Interviewer: What is the target?

Designer: A peptidoglycan endopeptidase from an unclassified Streptomyces, possibly just one domain of it. The site is mostly glycine-rich loops, with two tryptophans and several basic residues.

Interviewer: The target sequence is MGLPENDPSESDPPMKKDPKKEAPKSRAKPVVAFARAQLGKPYVWGGTGPRGYDCSGLVMRAWEKAGVQLPRTTWGQVKAGRATTRGKLVPGDLIISNNGGHVQLYIGDGKVIHAPGKGRTVTTAPLPDPSGVDSYRHITP

The starting 71-residue minibinder is SNNENLSPEQIERKLKLYIKLYYELKKEIKDMRDNGKLKTEEDREMFRQMKEYLKMLEAEIIRLLRKRAAQ

Computed backbone of the complex, before any changes:
């Protein structure tokens, strides 16, 4: 489920050199911080907070903290940003699974935060089994 | 828009899932309305968001049904 996105029409001549630096500011820090603050809140289907969330509502509200408006639904979010791979996940990336039925937010160290389903609460979990993943999405502010 | 190449099997799996979710969400909306779960402004906003999500889910189900019929 890849998304052709970039415009390759730019030809960019070589630049001088760059000082190495610039660790990119983590634009996902407020996203992950928001998601962590929601731990323990109940799953509420259709919910977008603040008292309870469904899976895509949690992710949508988290990315609002970085100024990004994601689609409300998993079938919209599966097209958001750019495709990435499991080996290139960075915090803030989305994992879409179960035929578009679920989304989780990657938080680093092989872990996600998500609202997992009715009767449960927002929680951390390991990355899901790759066989159930539809798409990995990299979101940029 | 959508990736245009959903297989018939992917369409069927999505339809089964989304129809199930639709009825479950309808039931939760009814429960909130009938059992006094709309007491705060936050509750009422959540209820409104749930109803909007139900409409989006219905629209996606209809879209998938049309894709199935076009195969």

How do they meet?

Designer: The structures and outcomes here are all computed, and none is measured. Binder helix 1 lies against target W45, W75, N99 and K118. Helix 2 also reaches both tryptophans, along with G46, R51, R72 and T73.

Interviewer: What does S1→E do?

Designer: It is predicted to be neutral, so we keep the starting design. Neither side chain makes lasting target contact from this terminal loop.

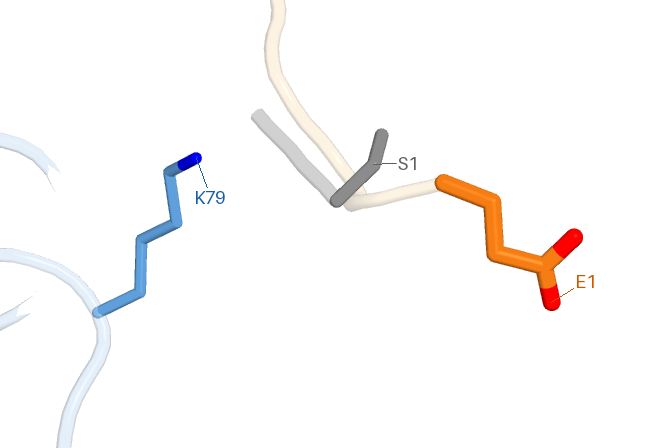
S1→E is shown with target K79, with the old side chain gray, the new one orange and target residues blue. The close-ups each come from a single predicted structure, whose polar contacts are dashed; the text goes by what most predictions agree on, which may be fewer bonds.

Interviewer: And M56→T, in helix 2?

Designer: That ranks lower and is dropped. Methionine rests against target R72 and T73, whereas threonine only grazes T73 and W75. It is probably too short to fill the space.

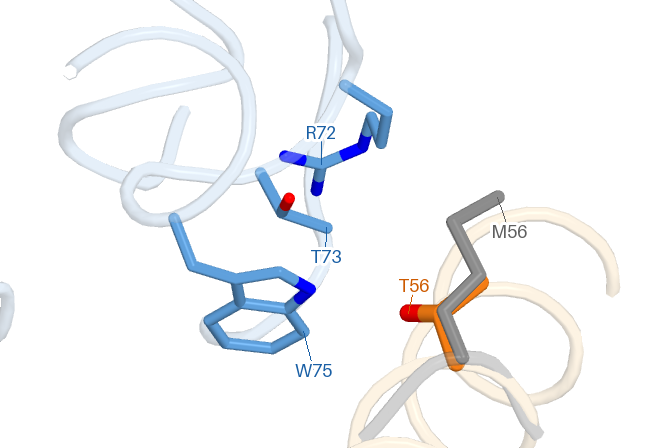
M56→T is shown with target R72, T73 and W75.

Interviewer: What about M46→V/Q49→N/Y53→Q/L57→W?

Designer: The combination is predicted to be deleterious, so it is set aside. In helix 2, M46 met target V44, Q49 brushed G46 and T48, Y53 spanned both tryptophans, and L57 met W75. The variant has no reliable placement, and no single substitution can be blamed.

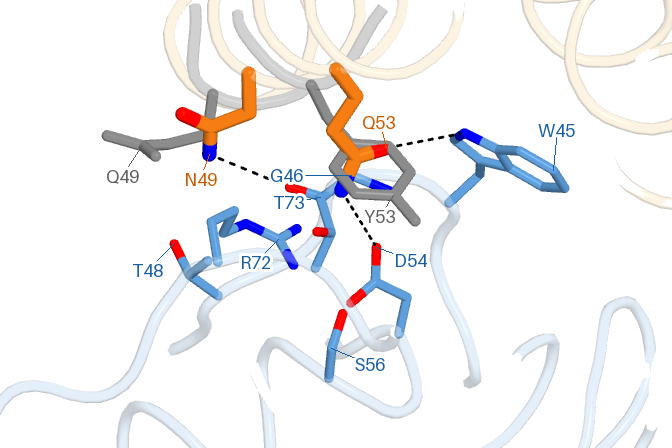
Y53→Q and Q49→N are shown with target W45, G46, T48, R72 and T73.

Interviewer: How does L21→M/Y53→F fare?

Designer: It ranks higher and becomes the current lead. In helix 1, M21 keeps leucine's contact with target W45. F53 retains G46, R72, T73 and W75 but leaves W45. The tyrosine hydroxyl seems dispensable, though either substitution could supply the gain.

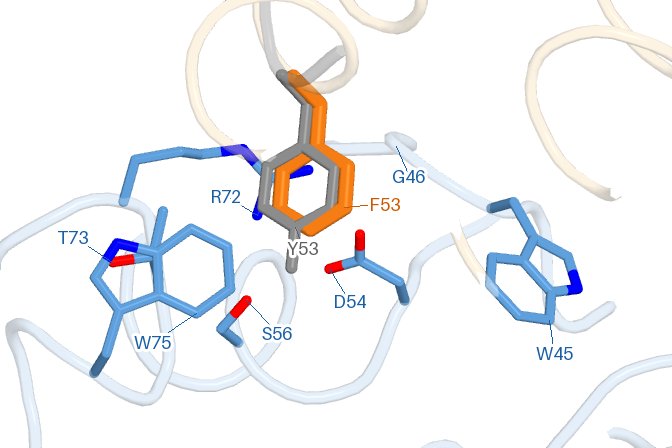
Y53→F is shown with target W45, G46, R72, T73 and W75.

Interviewer: And M50→A/E60→L?

Designer: By the model, that design is far less likely to bind, and we discard it. In helix 2, M50 skimmed target W45 and G46, and E60 lay against W75. No dependable pose emerges, so the cause is unclear.

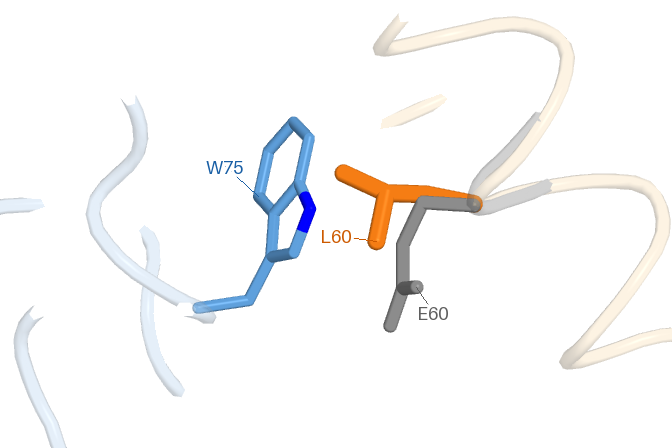
E60→L is shown with target W75, with the variant laid onto the earlier design's pose.

Interviewer: What happens with L25→N, in helix 1?

Designer: It is predicted to be beneficial and is carried forward. Asparagine sits against target W45 as leucine did. Elsewhere, binder Q49 gains a hydrogen bond to the target's G49 backbone, while F53 loses R72. A small polar group may suit this spot beside exposed loop backbone.

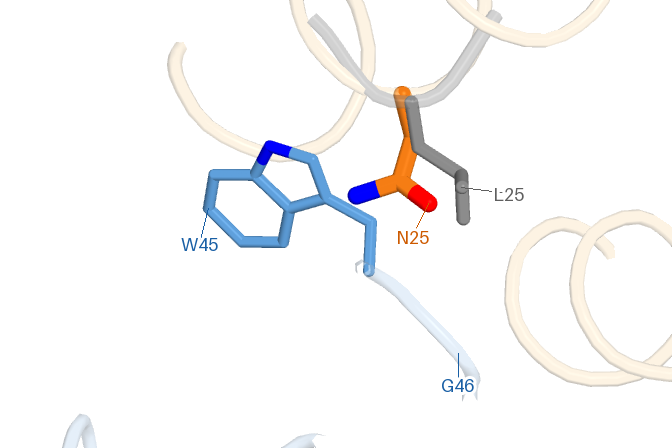
L25→N is shown with target W45 and G46.

Interviewer: What about L38→I/L57→I?

Designer: The pair is predicted to be advantageous, giving a new lead. Loop position 38 stays off the target, and position 57 still meets W75. Binder M21 now reaches W75, E28 reaches V44, and N25 hydrogen-bonds to the G46 backbone, while E42 loses R51 and M46 loses V44. A subtle reseating of the helices may be responsible.

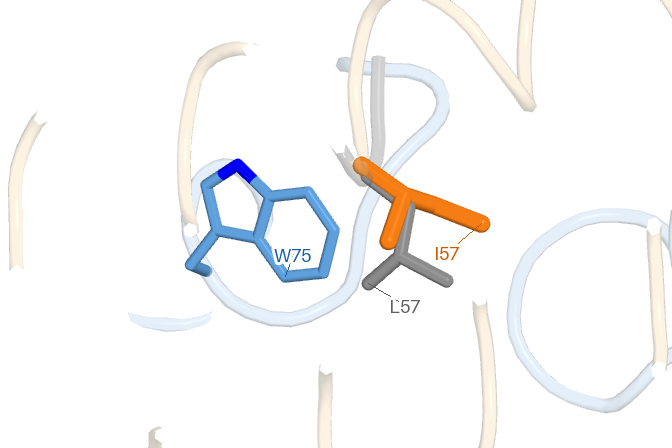
L57→I is shown with target W75.

Interviewer: And E24→L/E28→W/Q49→D/F53→K?

Designer: That ranks far lower and is rejected. E24 and E28 lay against target W45, E28 formed a salt bridge with K118, and Q49 hydrogen-bonded to T48 and R61. The variant's pose is uncertain, but losing that bridge and putting lysine where F53 met R72 could both hurt.

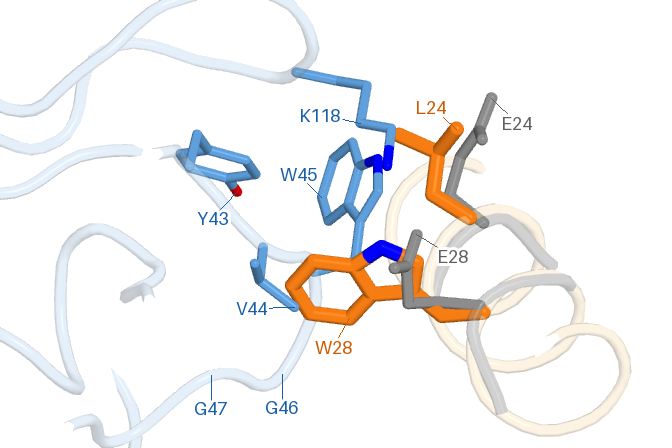
E28→W and E24→L are shown with target V44, W45 and K118, with the variant laid onto the earlier design's pose.

Interviewer: What does L17→T/E28→D do?

Designer: It is predicted to be tolerated, without a gain, so the lead stands. In helix 1, T17 only brushes target G101, where leucine sat firmly. D28 gives up V44 and W45 but keeps the K118 salt bridge, suggesting that charge matters more than length here.

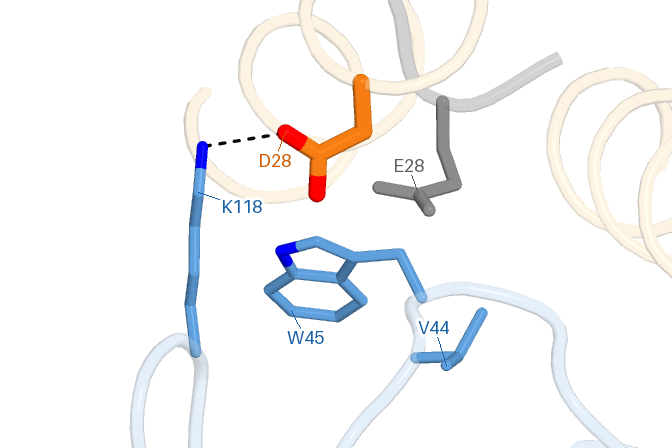
E28→D is shown with target V44, W45 and K118.

Interviewer: How about L17→Q/Y18→E/E28→F/E60→S?

Designer: The predicted effect is severely damaging, and we drop it. L17 met target G101, Y18 and E60 met W75, and E28 paired with K118. With no trustworthy pose, I can only suspect lost tryptophan packing and the missing charge pair.

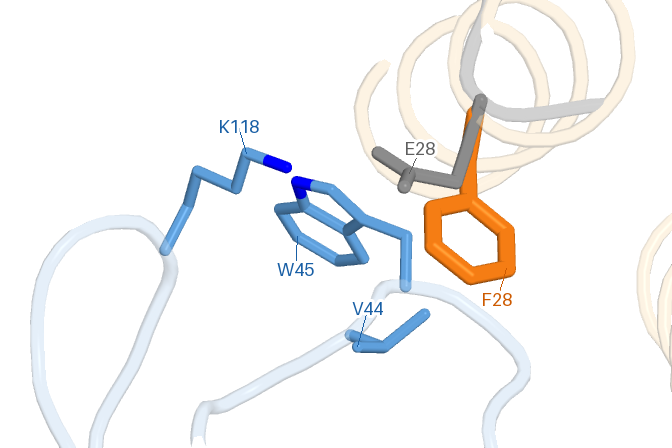
E28→F is shown with target V44, W45 and K118, with the variant laid onto the earlier design's pose.

Interviewer: And K14→G/E24→W?

Designer: It ranks far lower, leaving the lead unchanged. Glycine loses K14's hydrogen bond to the target's N99 backbone and may loosen helix 1. W24 still meets target W45, but binder M21 no longer does, perhaps because it is crowded out.

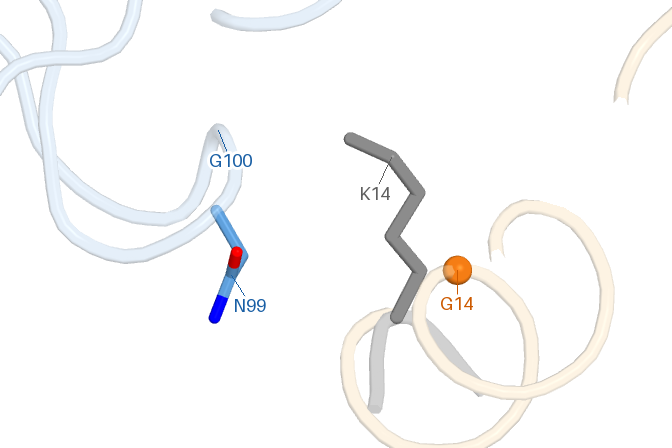
K14→G is shown with target N99 and G100.

Interviewer: What about R13→Q/N25→L/Q49→S/M56→E?

Designer: The model makes this one much less likely to bind, so it is not kept. Q13 hardly reaches target N99, and L25 cannot make asparagine's hydrogen bond to G46. S49 keeps T48 but loses R61, and E56 keeps T73 but loses R72. New W45 contacts from M21 and F53 apparently do not compensate.

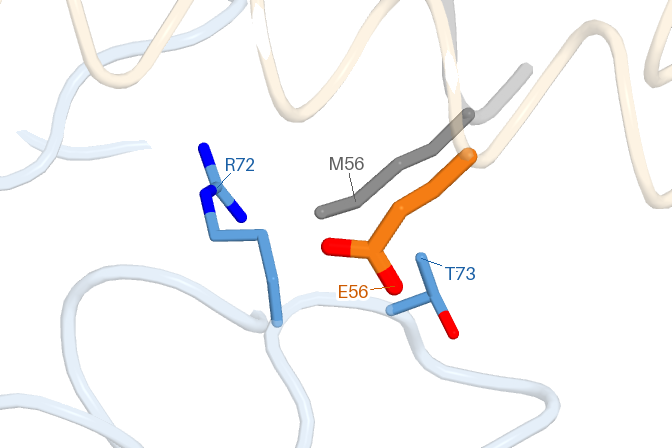
M56→E is shown with target R72 and T73.

Interviewer: How does L17→A/E28→Q/E42→F/F53→I fare?

Designer: It is predicted to be strongly deleterious and is discarded. The original residues met target G101, K118, P50 and the G46, R72 and T73 patch, respectively. The variant cannot be placed with confidence. Glutamine cannot form the K118 salt bridge, but that is only one possible cause.

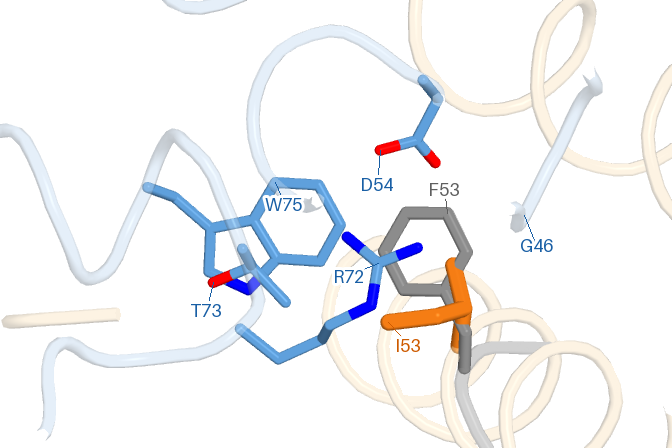
F53→I is shown with target G46, R72 and T73, with the variant laid onto the earlier design's pose.

Interviewer: And L17→T/Y18→F/M46→E/F53→L?

Designer: That ranks higher and becomes the current lead. E46 trades contact with target G47 and G49 for a salt bridge to R51. L53 leaves R72 and T73 to lie against W45 and G46, and binder M50 also meets W45. F18 keeps W75 without tyrosine's hydrogen bond to G100, and T17 just grazes G101. Binder K14 and N25 also lose their hydrogen bonds to the target backbone. The new charge pair and W45 packing may outweigh those losses, though no substitution is isolated.

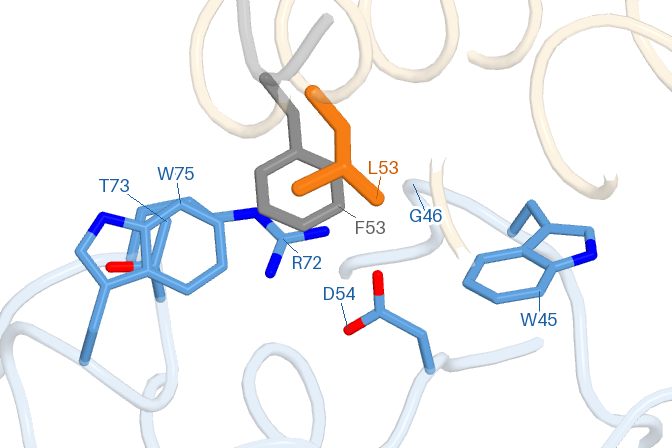
F53→L is shown with target W45, G46, R72 and T73.

Interviewer: What does E28→F/D43→E do?

Designer: It is predicted to be very damaging, so the lead stays. F28 keeps target W45 but loses the K118 salt bridge. In helix 2, E43 fails to keep aspartate's bridge to R51 despite having the same charge, so geometry probably matters there. Binder L53 also slips off W45.

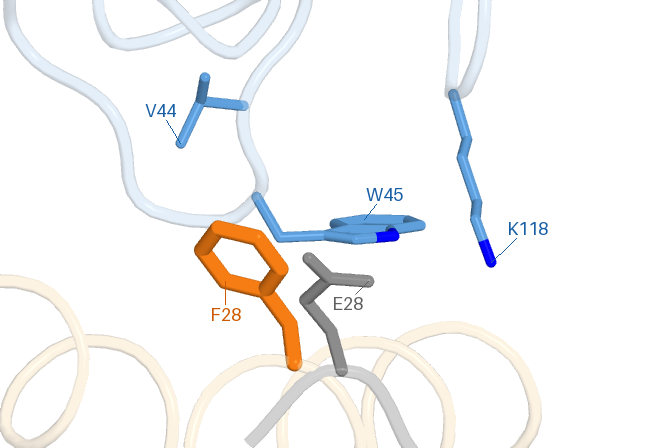
E28→F is shown with target V44, W45 and K118.

Interviewer: And R13→Y/N25→W?

Designer: This design ranks far lower and is dropped. Y13 touches target N99 without arginine's hydrogen bond. W25 meets W45, but binder M21 loses W45, Q49 loses T48, and M56 loses R72. The bulky ring may disturb the fit, despite new contacts from I29 and L53.

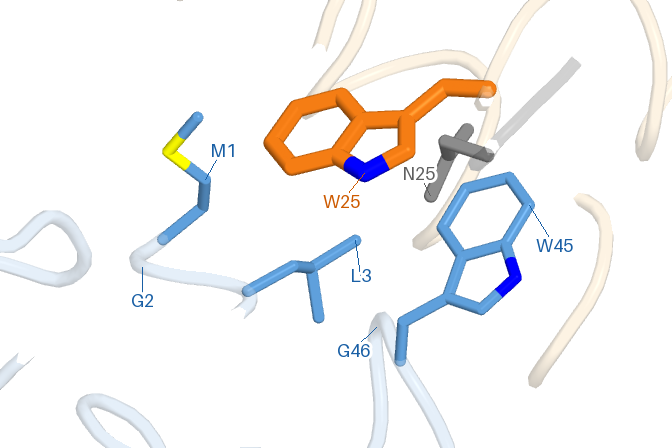
N25→W is shown with target W45 and G46.

Interviewer: Which design is best overall?

Designer: The one carrying L17→T/Y18→F/L21→M/L25→N/L38→I/M46→E/Y53→L/L57→I. It ranks far higher than the start, with a confidently predicted interface.

Its sequence is SNNENLSPEQIERKLKTFIKMYYENKKEIKDMRDNGKIKTEEDREEFRQMKELLKMIEAEIIRLLRKRAAQ

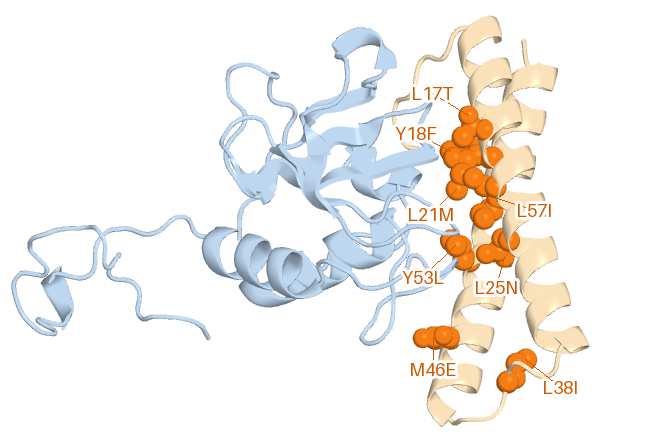
The final complex shows the target in pale blue, the binder in pale orange and the side chains that differ from the start as orange spheres.

Interviewer: What does this target want from a binder?

Designer: The predictions favor covering target W45 with moderately sized side chains: binder M21, M50 and L53, alongside E24 and a small polar N25. Target W75 takes aromatic F18, aliphatic I57 and the long side chain of E60, while M56 supplies the reach to R72 and T73.

Around that packing, they favor acids facing the target's basic residues: glutamate or aspartate at binder position 28 for K118, and E42, D43 and E46 near R51. Binder R13 and Q49 add hydrogen bonds to N99 and T48.

They argue against shortening binder M56 to threonine. Removing the acid at 28, adding tryptophan at 24 or 25, and placing glycine at 14 also look unfavorable, although those substitutions appear only in combinations.